Mutations in a minibinder designed against a GntR domain-containing protein

The target is a GntR domain-containing protein from Pseudomonadota.

Target sequence: MNYDSLRNYFLAAPLIYVATTKLAAAHATQAEIDGLKRVQERFRAAVEGGSVDERVLQNDEFHLAIGKMAHNPYLLPSLCRLLIDHARLGKTFYQPRDERMDAELAEAMQQHEDIIDAIQRRDAEAAGEIVRAHVYLARRNMASYVAPDGVDVPIDF

Starting binder sequence: HLTPEAKKLAKELKAIMKELEKEGATAEEVKKAIVEFIEKNKDSKDAMRLVFRAGFYLMEYGVDFPELLEEHADGDAGEYARKMIKKFKSKLQ

Predicted complex (target, then binder):
């Protein structure tokens, strides 16, 4: 992965995540929504006691489940490609836990819950906006941890 | 926490980014604004750090922020920026 592919990742990810999540809100069965809630419980467990690798895996499983709930075979391969790169980025850039990471994980947890609620309500627009913010949270988290040696406190934009 | 100088730089960069977003800036407009910020602050390691961090938001506009820092940062701040970028690129491998 190089800088151009990272740029392309962040250009594409919001588009694909939003599209799949909006379609999931429209087309998911209740059984699929219940399945998503079970995936979320595994993510919660990973946040509470898991490694970075486990948190990255369970976050990707959450979005993969949503991608399947979109019922669109043209979108799912693109989402899977993005999730592979997200896993690589997460293992590389998401470092040991501290107070800042705890706050970011809590925000991500709440965003997952809000996405589930939007899908349950069939509110595609809310689901899309929440997952867009979720992708941007991941970008913000990475920006915070890729700062070079000697950067103590990056300023929030 | 931040020095007064770093706070001033951060406010300036935030204002630039807010204006670019409000107007729906093109990649060329984003590039021009960031180059002007780098050149105005070419002696500042803090400015280079702030541009580097903001670069994740510049990716959306299609701007090659490592190239801008390598081309326009000068002296000790330029050397700091190049080390920053080298370390970042090595992590992408």

All structures and effects on binding described here are computed from a model's assessment of the interface, and none is measured.

1. The binder mutation K91E leaves the ranking essentially unchanged. In helix 5, K91 rests against target F93. The glutamate keeps that contact and also reaches target T92 and Y145, while binder M84 loses contact with target P148. The sign of the charge seems to matter little when one flexible, polar side chain replaces another here. The starting design remains the best so far.

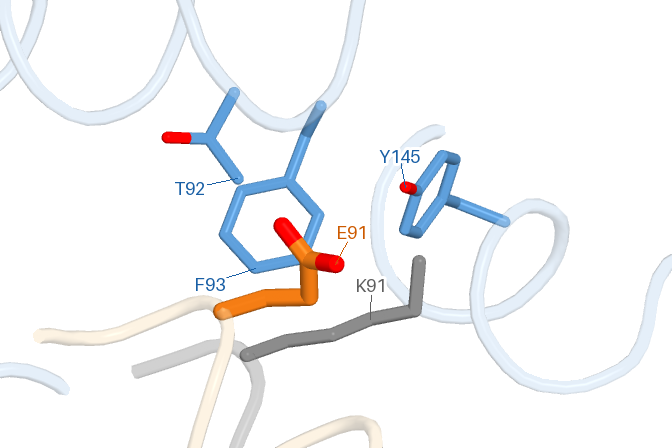
Binder mutation K91E, with the old side chain in gray, the new one in orange, and target T92, F93 and Y145 in blue. Throughout, dashed lines are the polar contacts of just the one model drawn; a bond that most other predictions lack is treated as absent in the text.

2. S90K, also in helix 5, is neither favored nor disfavored by the calculation. Neither the serine nor the lysine makes a lasting contact with the target, which probably explains why the added length and positive charge have little effect. The mutation is not kept.

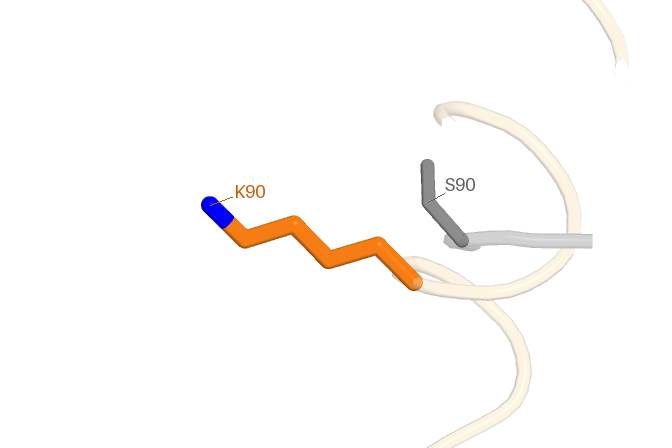
Binder mutation S90K, with no target residue near enough to be shown.

3. Y80Q ranks about level with the starting design. The tyrosine in helix 5 lies against target P148, whereas the glutamine has no stable partner on the target. Elsewhere, the backbone hydrogen bond from binder F56 to target R139 disappears, as does a close approach between the negative charges of binder D64 and target D4. The ring at position 80 appears dispensable in this setting, but replacing it brings no gain and Y80 stays.

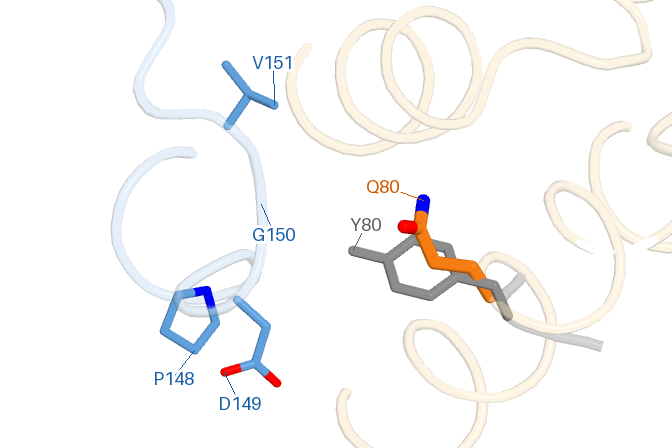
Binder mutation Y80Q beside target P148, D149, G150 and V151.

4. L92F is predicted to diminish binding. At the end of helix 5, the leucine fits among target M1, N2, L6 and F93, and its backbone forms a hydrogen bond with target R88. With phenylalanine, the binder cannot be placed reliably, so the new contacts are unknown. A larger, rigid ring may fit poorly in the space that holds the leucine, which is retained.

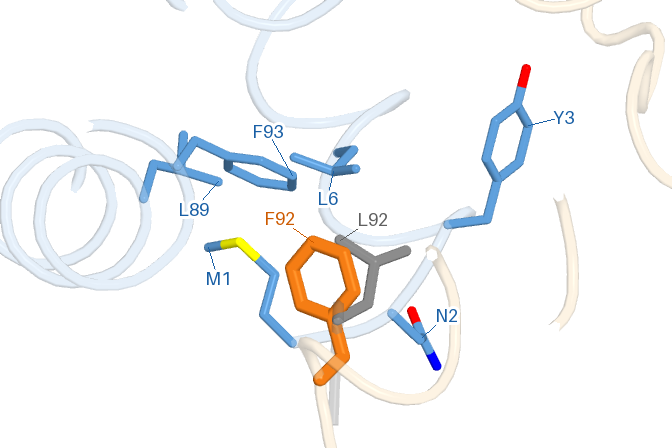
Binder mutation L92F with target M1, N2, Y3, L6, L89 and F93.

5. M59W outperforms the starting design in silico. The methionine in helix 3 contacts target Y3, L6, R7 and F10. Tryptophan covers the same patch, extends to target L11 and adds a hydrogen bond to target Y3. Nearby, binder D64 gains a hydrogen bond to target Y3 and a salt bridge with target R7, and no longer sits close to target D4, although binder F56 loses its backbone hydrogen bond to target R139. The indole probably suits this patch because it combines a broad nonpolar face with a hydrogen bond donor. This variant becomes the best design so far.

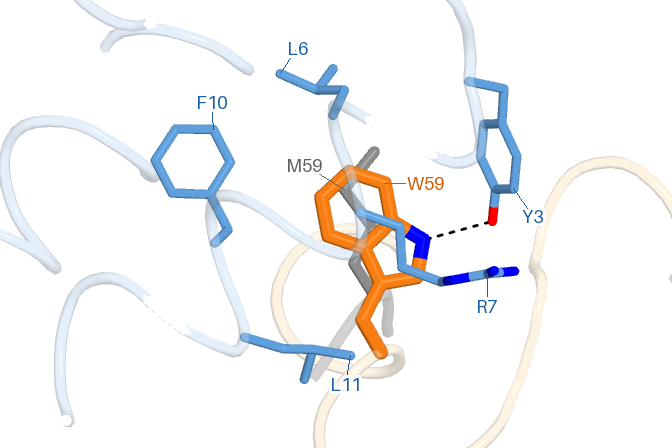
Binder mutation M59W with target Y3, L6, R7, F10 and L11.

6. H1S makes no appreciable difference to the prediction. The binder's first residue lies in a loop and has no persistent target contact as either histidine or serine. Contacts shift elsewhere: binder R49 and R53 reach target P148 and A147, respectively, while R53 loses a hydrogen bond to the backbone of target V153 and binder W59 leaves target L11. These shifts bring no net benefit, and H1 is kept.

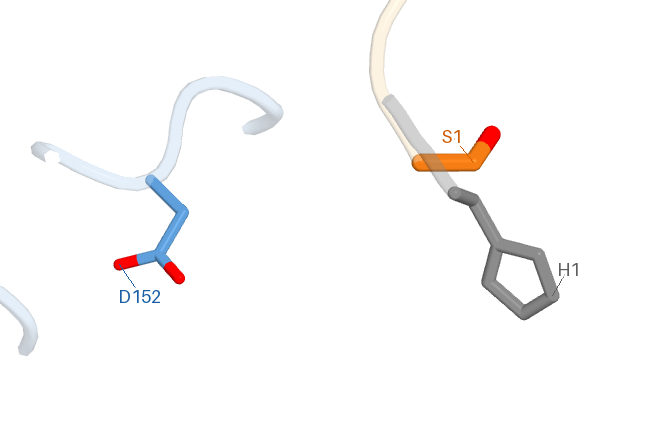
Binder mutation H1S near target D152.

7. W59K comes out far behind in the prediction. The tryptophan forms a hydrogen bond with target Y3 and also covers target L6, R7, F10 and L11, whereas the lysine variant yields no dependable model of the complex. Lysine offers much less nonpolar surface and would bring a positive charge near target R7, either of which could account for the drop. W59 stays.

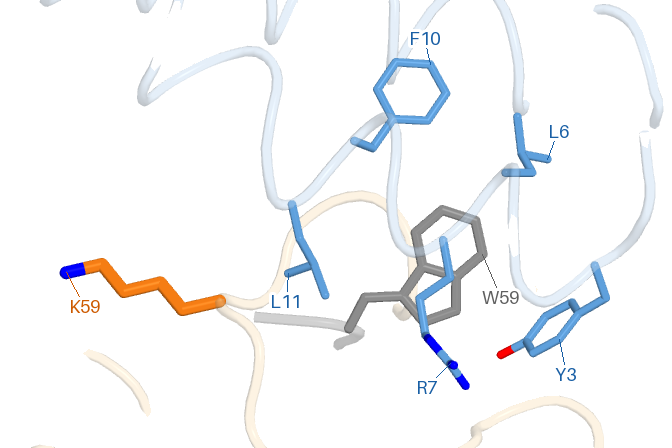
Binder mutation W59K, overlaid on the earlier design's pose, with target Y3, L6, R7, F10 and L11.

8. F88Y is strongly disfavored by the calculation. In helix 5, F88 sits against target Y3, L6 and V146, linking residues from opposite ends of the target chain. Tyrosine adds only a hydroxyl, yet the binder's position on the target becomes uncertain. A plausible reading is that this largely nonpolar site has neither room nor a suitable hydrogen bond partner for that group. The mutation is discarded.

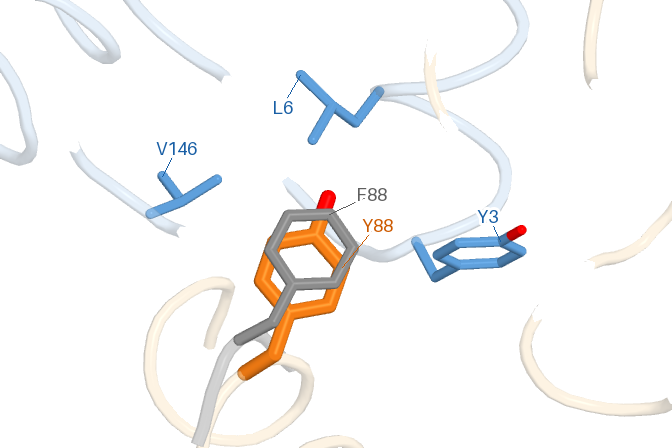
Binder mutation F88Y with target Y3, L6 and V146.

9. D64F ranks much lower than the best design so far. From the loop between helices 3 and 4, the aspartate lies against target Y3, forms a hydrogen bond with it and makes a salt bridge with target R7. The variant has no well-defined bound arrangement. A phenylalanine side chain can supply neither polar interaction, and its bulk may also disturb the loop. D64 is retained.

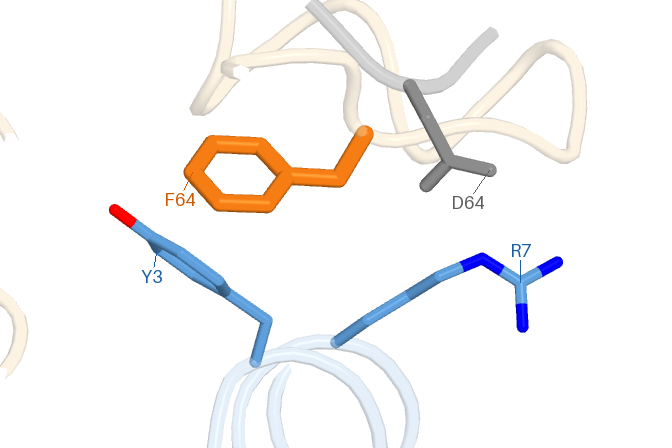
Binder mutation D64F with target Y3 and R7.

10. P66E underperforms in silico. Both proline and glutamate contact target Y3 from helix 4. In the variant, binder R53, F56 and Y80 gain contacts with target A147, F10 and D149, respectively, while binder K14 loses target F157 and binder W59 loses target L11. This mixed exchange does not clearly explain the result, though the rigid proline may help shape the start of the helix. It is left in place.

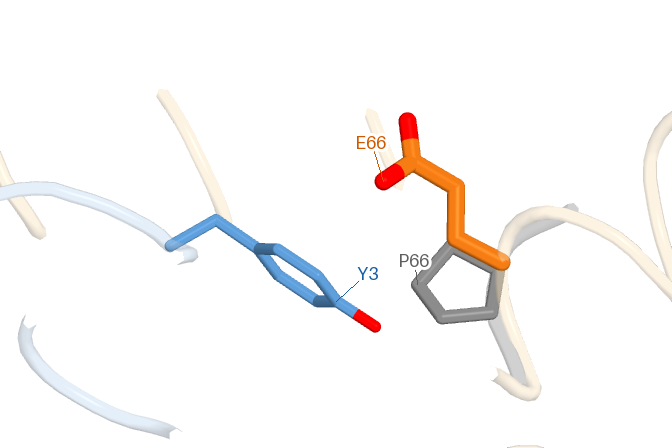
Binder mutation P66E beside target Y3.

11. With F56Y, the design ranks lower. The phenylalanine in helix 3 contacts target R139, M142, A143 and V146. Tyrosine keeps most of this and gains a backbone hydrogen bond to target R139, but it loses target V146, and binder W59 loses target L11. The hydroxyl may shift the ring within its mostly nonpolar seat, at a cost the new hydrogen bond does not repay. The best design so far still carries only M59W.

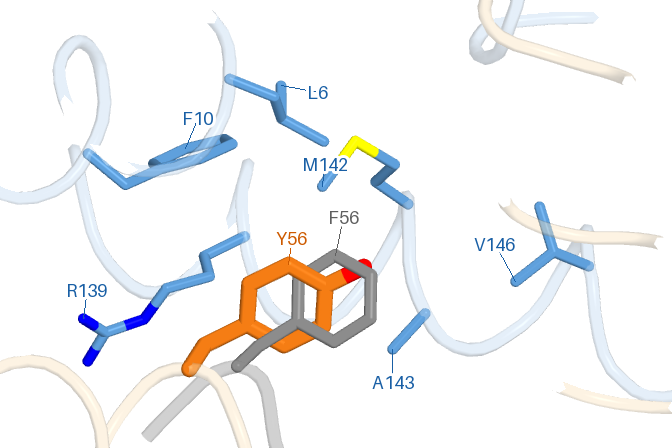
Binder mutation F56Y with target L6, F10, R139, M142, A143 and V146.

12. L2P is predicted to boost binding. In the binder's N-terminal loop, leucine touches target V153, while proline touches both D152 and V153 in the target's C-terminal tail. Binder Y57 also gains contact with target I155, and the backbones of binder L92 and target M1 form a hydrogen bond, although binder W59 loses target L11. Proline restricts the backbone and may steady the loop against the tail. The variant, carrying L2P and M59W, becomes the best design so far.

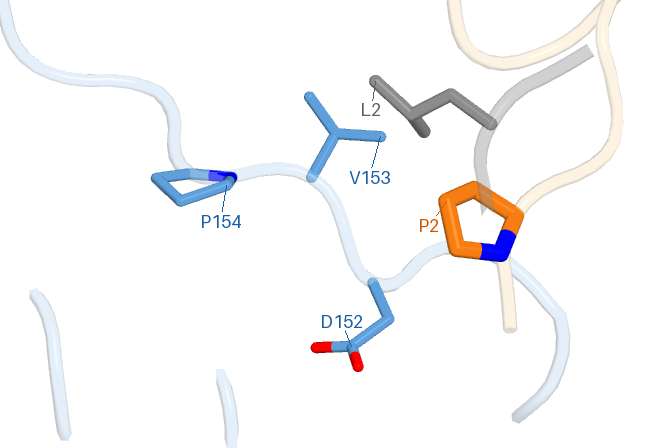
Binder mutation L2P with target D152, V153 and P154.

13. W59F falls far behind in the prediction. Phenylalanine still contacts target Y3, R7 and F10 and picks up L11, but it loses target L6 and the hydrogen bond to Y3. Other helix 3 contacts also go: binder F52 with target A147, binder F56 with target R139, and the hydrogen bond from binder R53 to the backbone of target V151. An aromatic ring alone appears insufficient, although this variant cannot separate the indole's size from its hydrogen bonding. Tryptophan is kept.

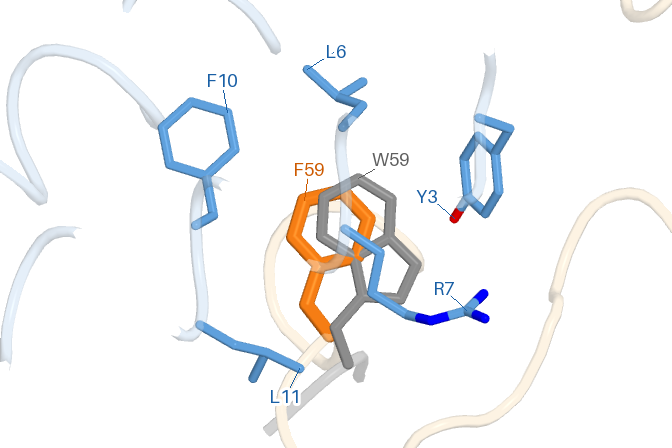
Binder mutation W59F with target Y3, L6, R7, F10 and L11.

14. E60L is predicted to diminish binding sharply. The glutamate in helix 3 forms a hydrogen bond with target Y136 and a salt bridge with target R139. A leucine side chain can make neither, and the variant gives no trustworthy placement on the target. The carboxylate probably helps fix helix 3 against these polar residues, and E60 stays.

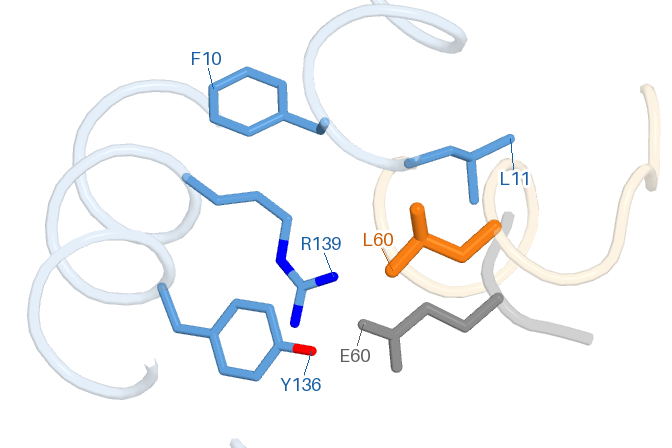
Binder mutation E60L with target F10, L11, Y136 and R139.

15. A54Y is disfavored by the calculation. The alanine in helix 3 touches target F157. Tyrosine reaches target I155 as well, and binder R49 gains a hydrogen bond to the backbone of target P148. However, binder Y57 loses both its packing against target I155 and its hydrogen bond to that residue's backbone. The large ring may crowd the target's tail, displacing existing interactions as it makes its own. A54 is retained.

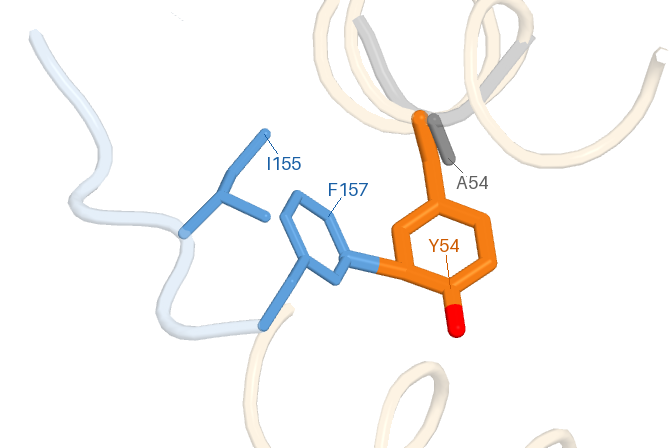
Binder mutation A54Y with target I155 and F157.

16. M84G comes out far ahead in the prediction. The methionine in helix 5 presses against target P148, which the glycine only grazes. Binder R49 exchanges its contact with target D149, including a hydrogen bond to that backbone, for contact with target A147 and a hydrogen bond to the backbone of target P148. Binder L13 gains target F157, and binder R53 no longer lies near the like-charged target R100. Glycine usually destabilizes a helix, but removing the side chain here may give the target's tail room to settle. M84G joins L2P and M59W in the best design so far.

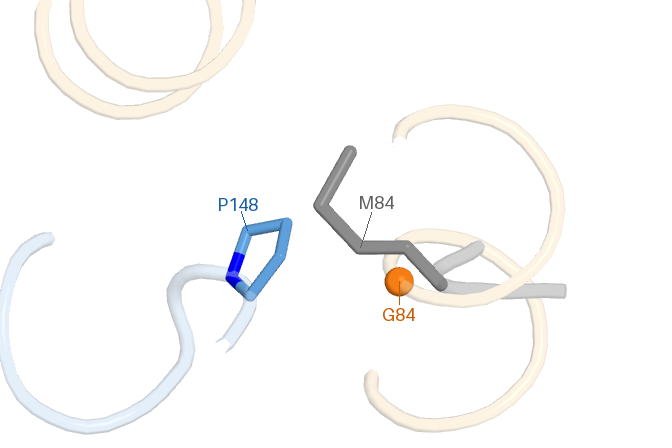
Binder mutation M84G beside target P148.

17. K91I underperforms by a wide margin in silico. The lysine contacts target F93, whereas isoleucine lies against target Y145 and V146 instead. Binder K14 loses its salt bridge with target D156, and binder R53 loses target A143 and I155. Since glutamate, tolerated here in the starting design, keeps the F93 contact, the likelier cause is the branched, nonpolar side chain and its change of partners, rather than the loss of positive charge. K91 stays.

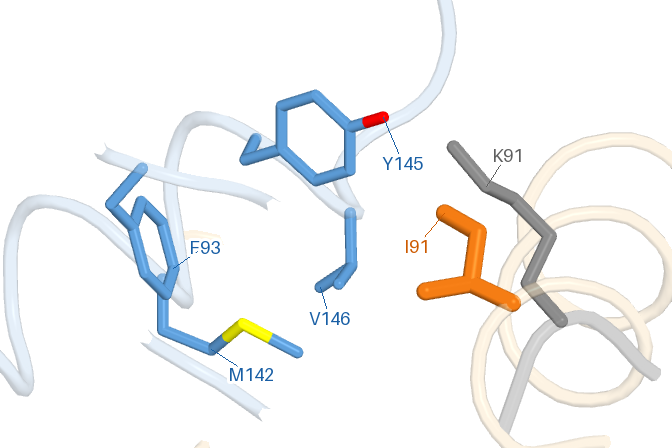
Binder mutation K91I with target F93, M142, Y145 and V146.

18. Y57G ranks on a par with the best design so far. The tyrosine in helix 3 contacts target R139 and F157, while glycine keeps only a faint contact with R139. Binder E60 gains contacts with target L11 and Y136, and binder Y80 with target D149. These gains may offset the missing ring, or the ring may contribute little. The mutation is not carried forward.

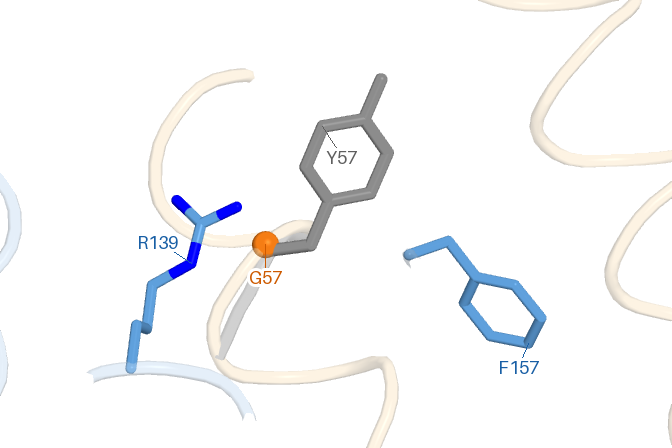
Binder mutation Y57G with target R139 and F157.

The best design overall is variant 16, which carries L2P, M59W and M84G. It ranks far higher than the starting design, and its interface is predicted with confidence.

Final binder sequence: HPTPEAKKLAKELKAIMKELEKEGATAEEVKKAIVEFIEKNKDSKDAMRLVFRAGFYLWEYGVDFPELLEEHADGDAGEYARKGIKKFKSKLQ

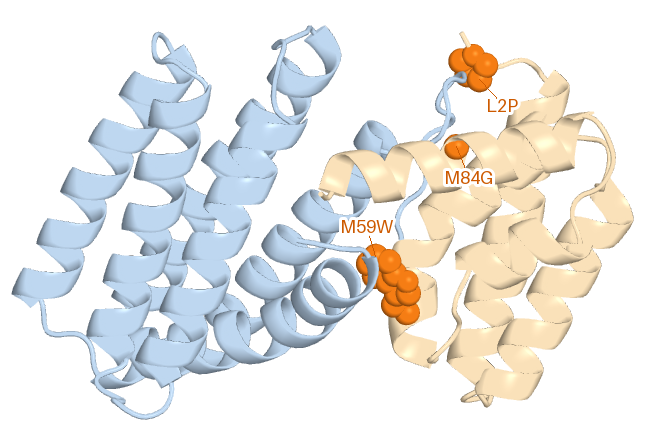
The final complex, with the target in pale blue, the binder in pale orange and the side chains that differ from the starting design as orange spheres.

The predictions favor a binder that covers the target's N-terminal patch (Y3, L6, F10 and L11) and the neighboring target residues M142, A143 and V146 with closely fitted nonpolar side chains. On the binder, this means tryptophan at 59, which also forms a hydrogen bond with target Y3, phenylalanine at 56 and 88, and leucine at 92. Even conservative changes are disfavored here, including a smaller ring at 59, a hydroxyl at 56 or 88, and a ring at 92. Lysine at 59 is also strongly disfavored.

Around this core, the calculation prefers acidic binder residues at 60, facing target Y136 and R139, and at 64, near target Y3 and R7. It also prefers a flexible, polar side chain at 91 that reaches target F93. The nonpolar replacement tried at each of these positions carries a large predicted cost, and proline is favored over glutamate at binder position 66.

Along the target's C-terminal tail, which binder R49 and R53 hold through hydrogen bonds and salt bridges, the predictions favor proline at binder position 2, alanine at 54 and glycine at 84. The substitutions tried at binder positions 1, 57, 80 and 90 make little difference. Bulky side chains at 54 and 84 are disfavored even though they touch more of the target, which suggests that a binder should leave the tail room to lie against it.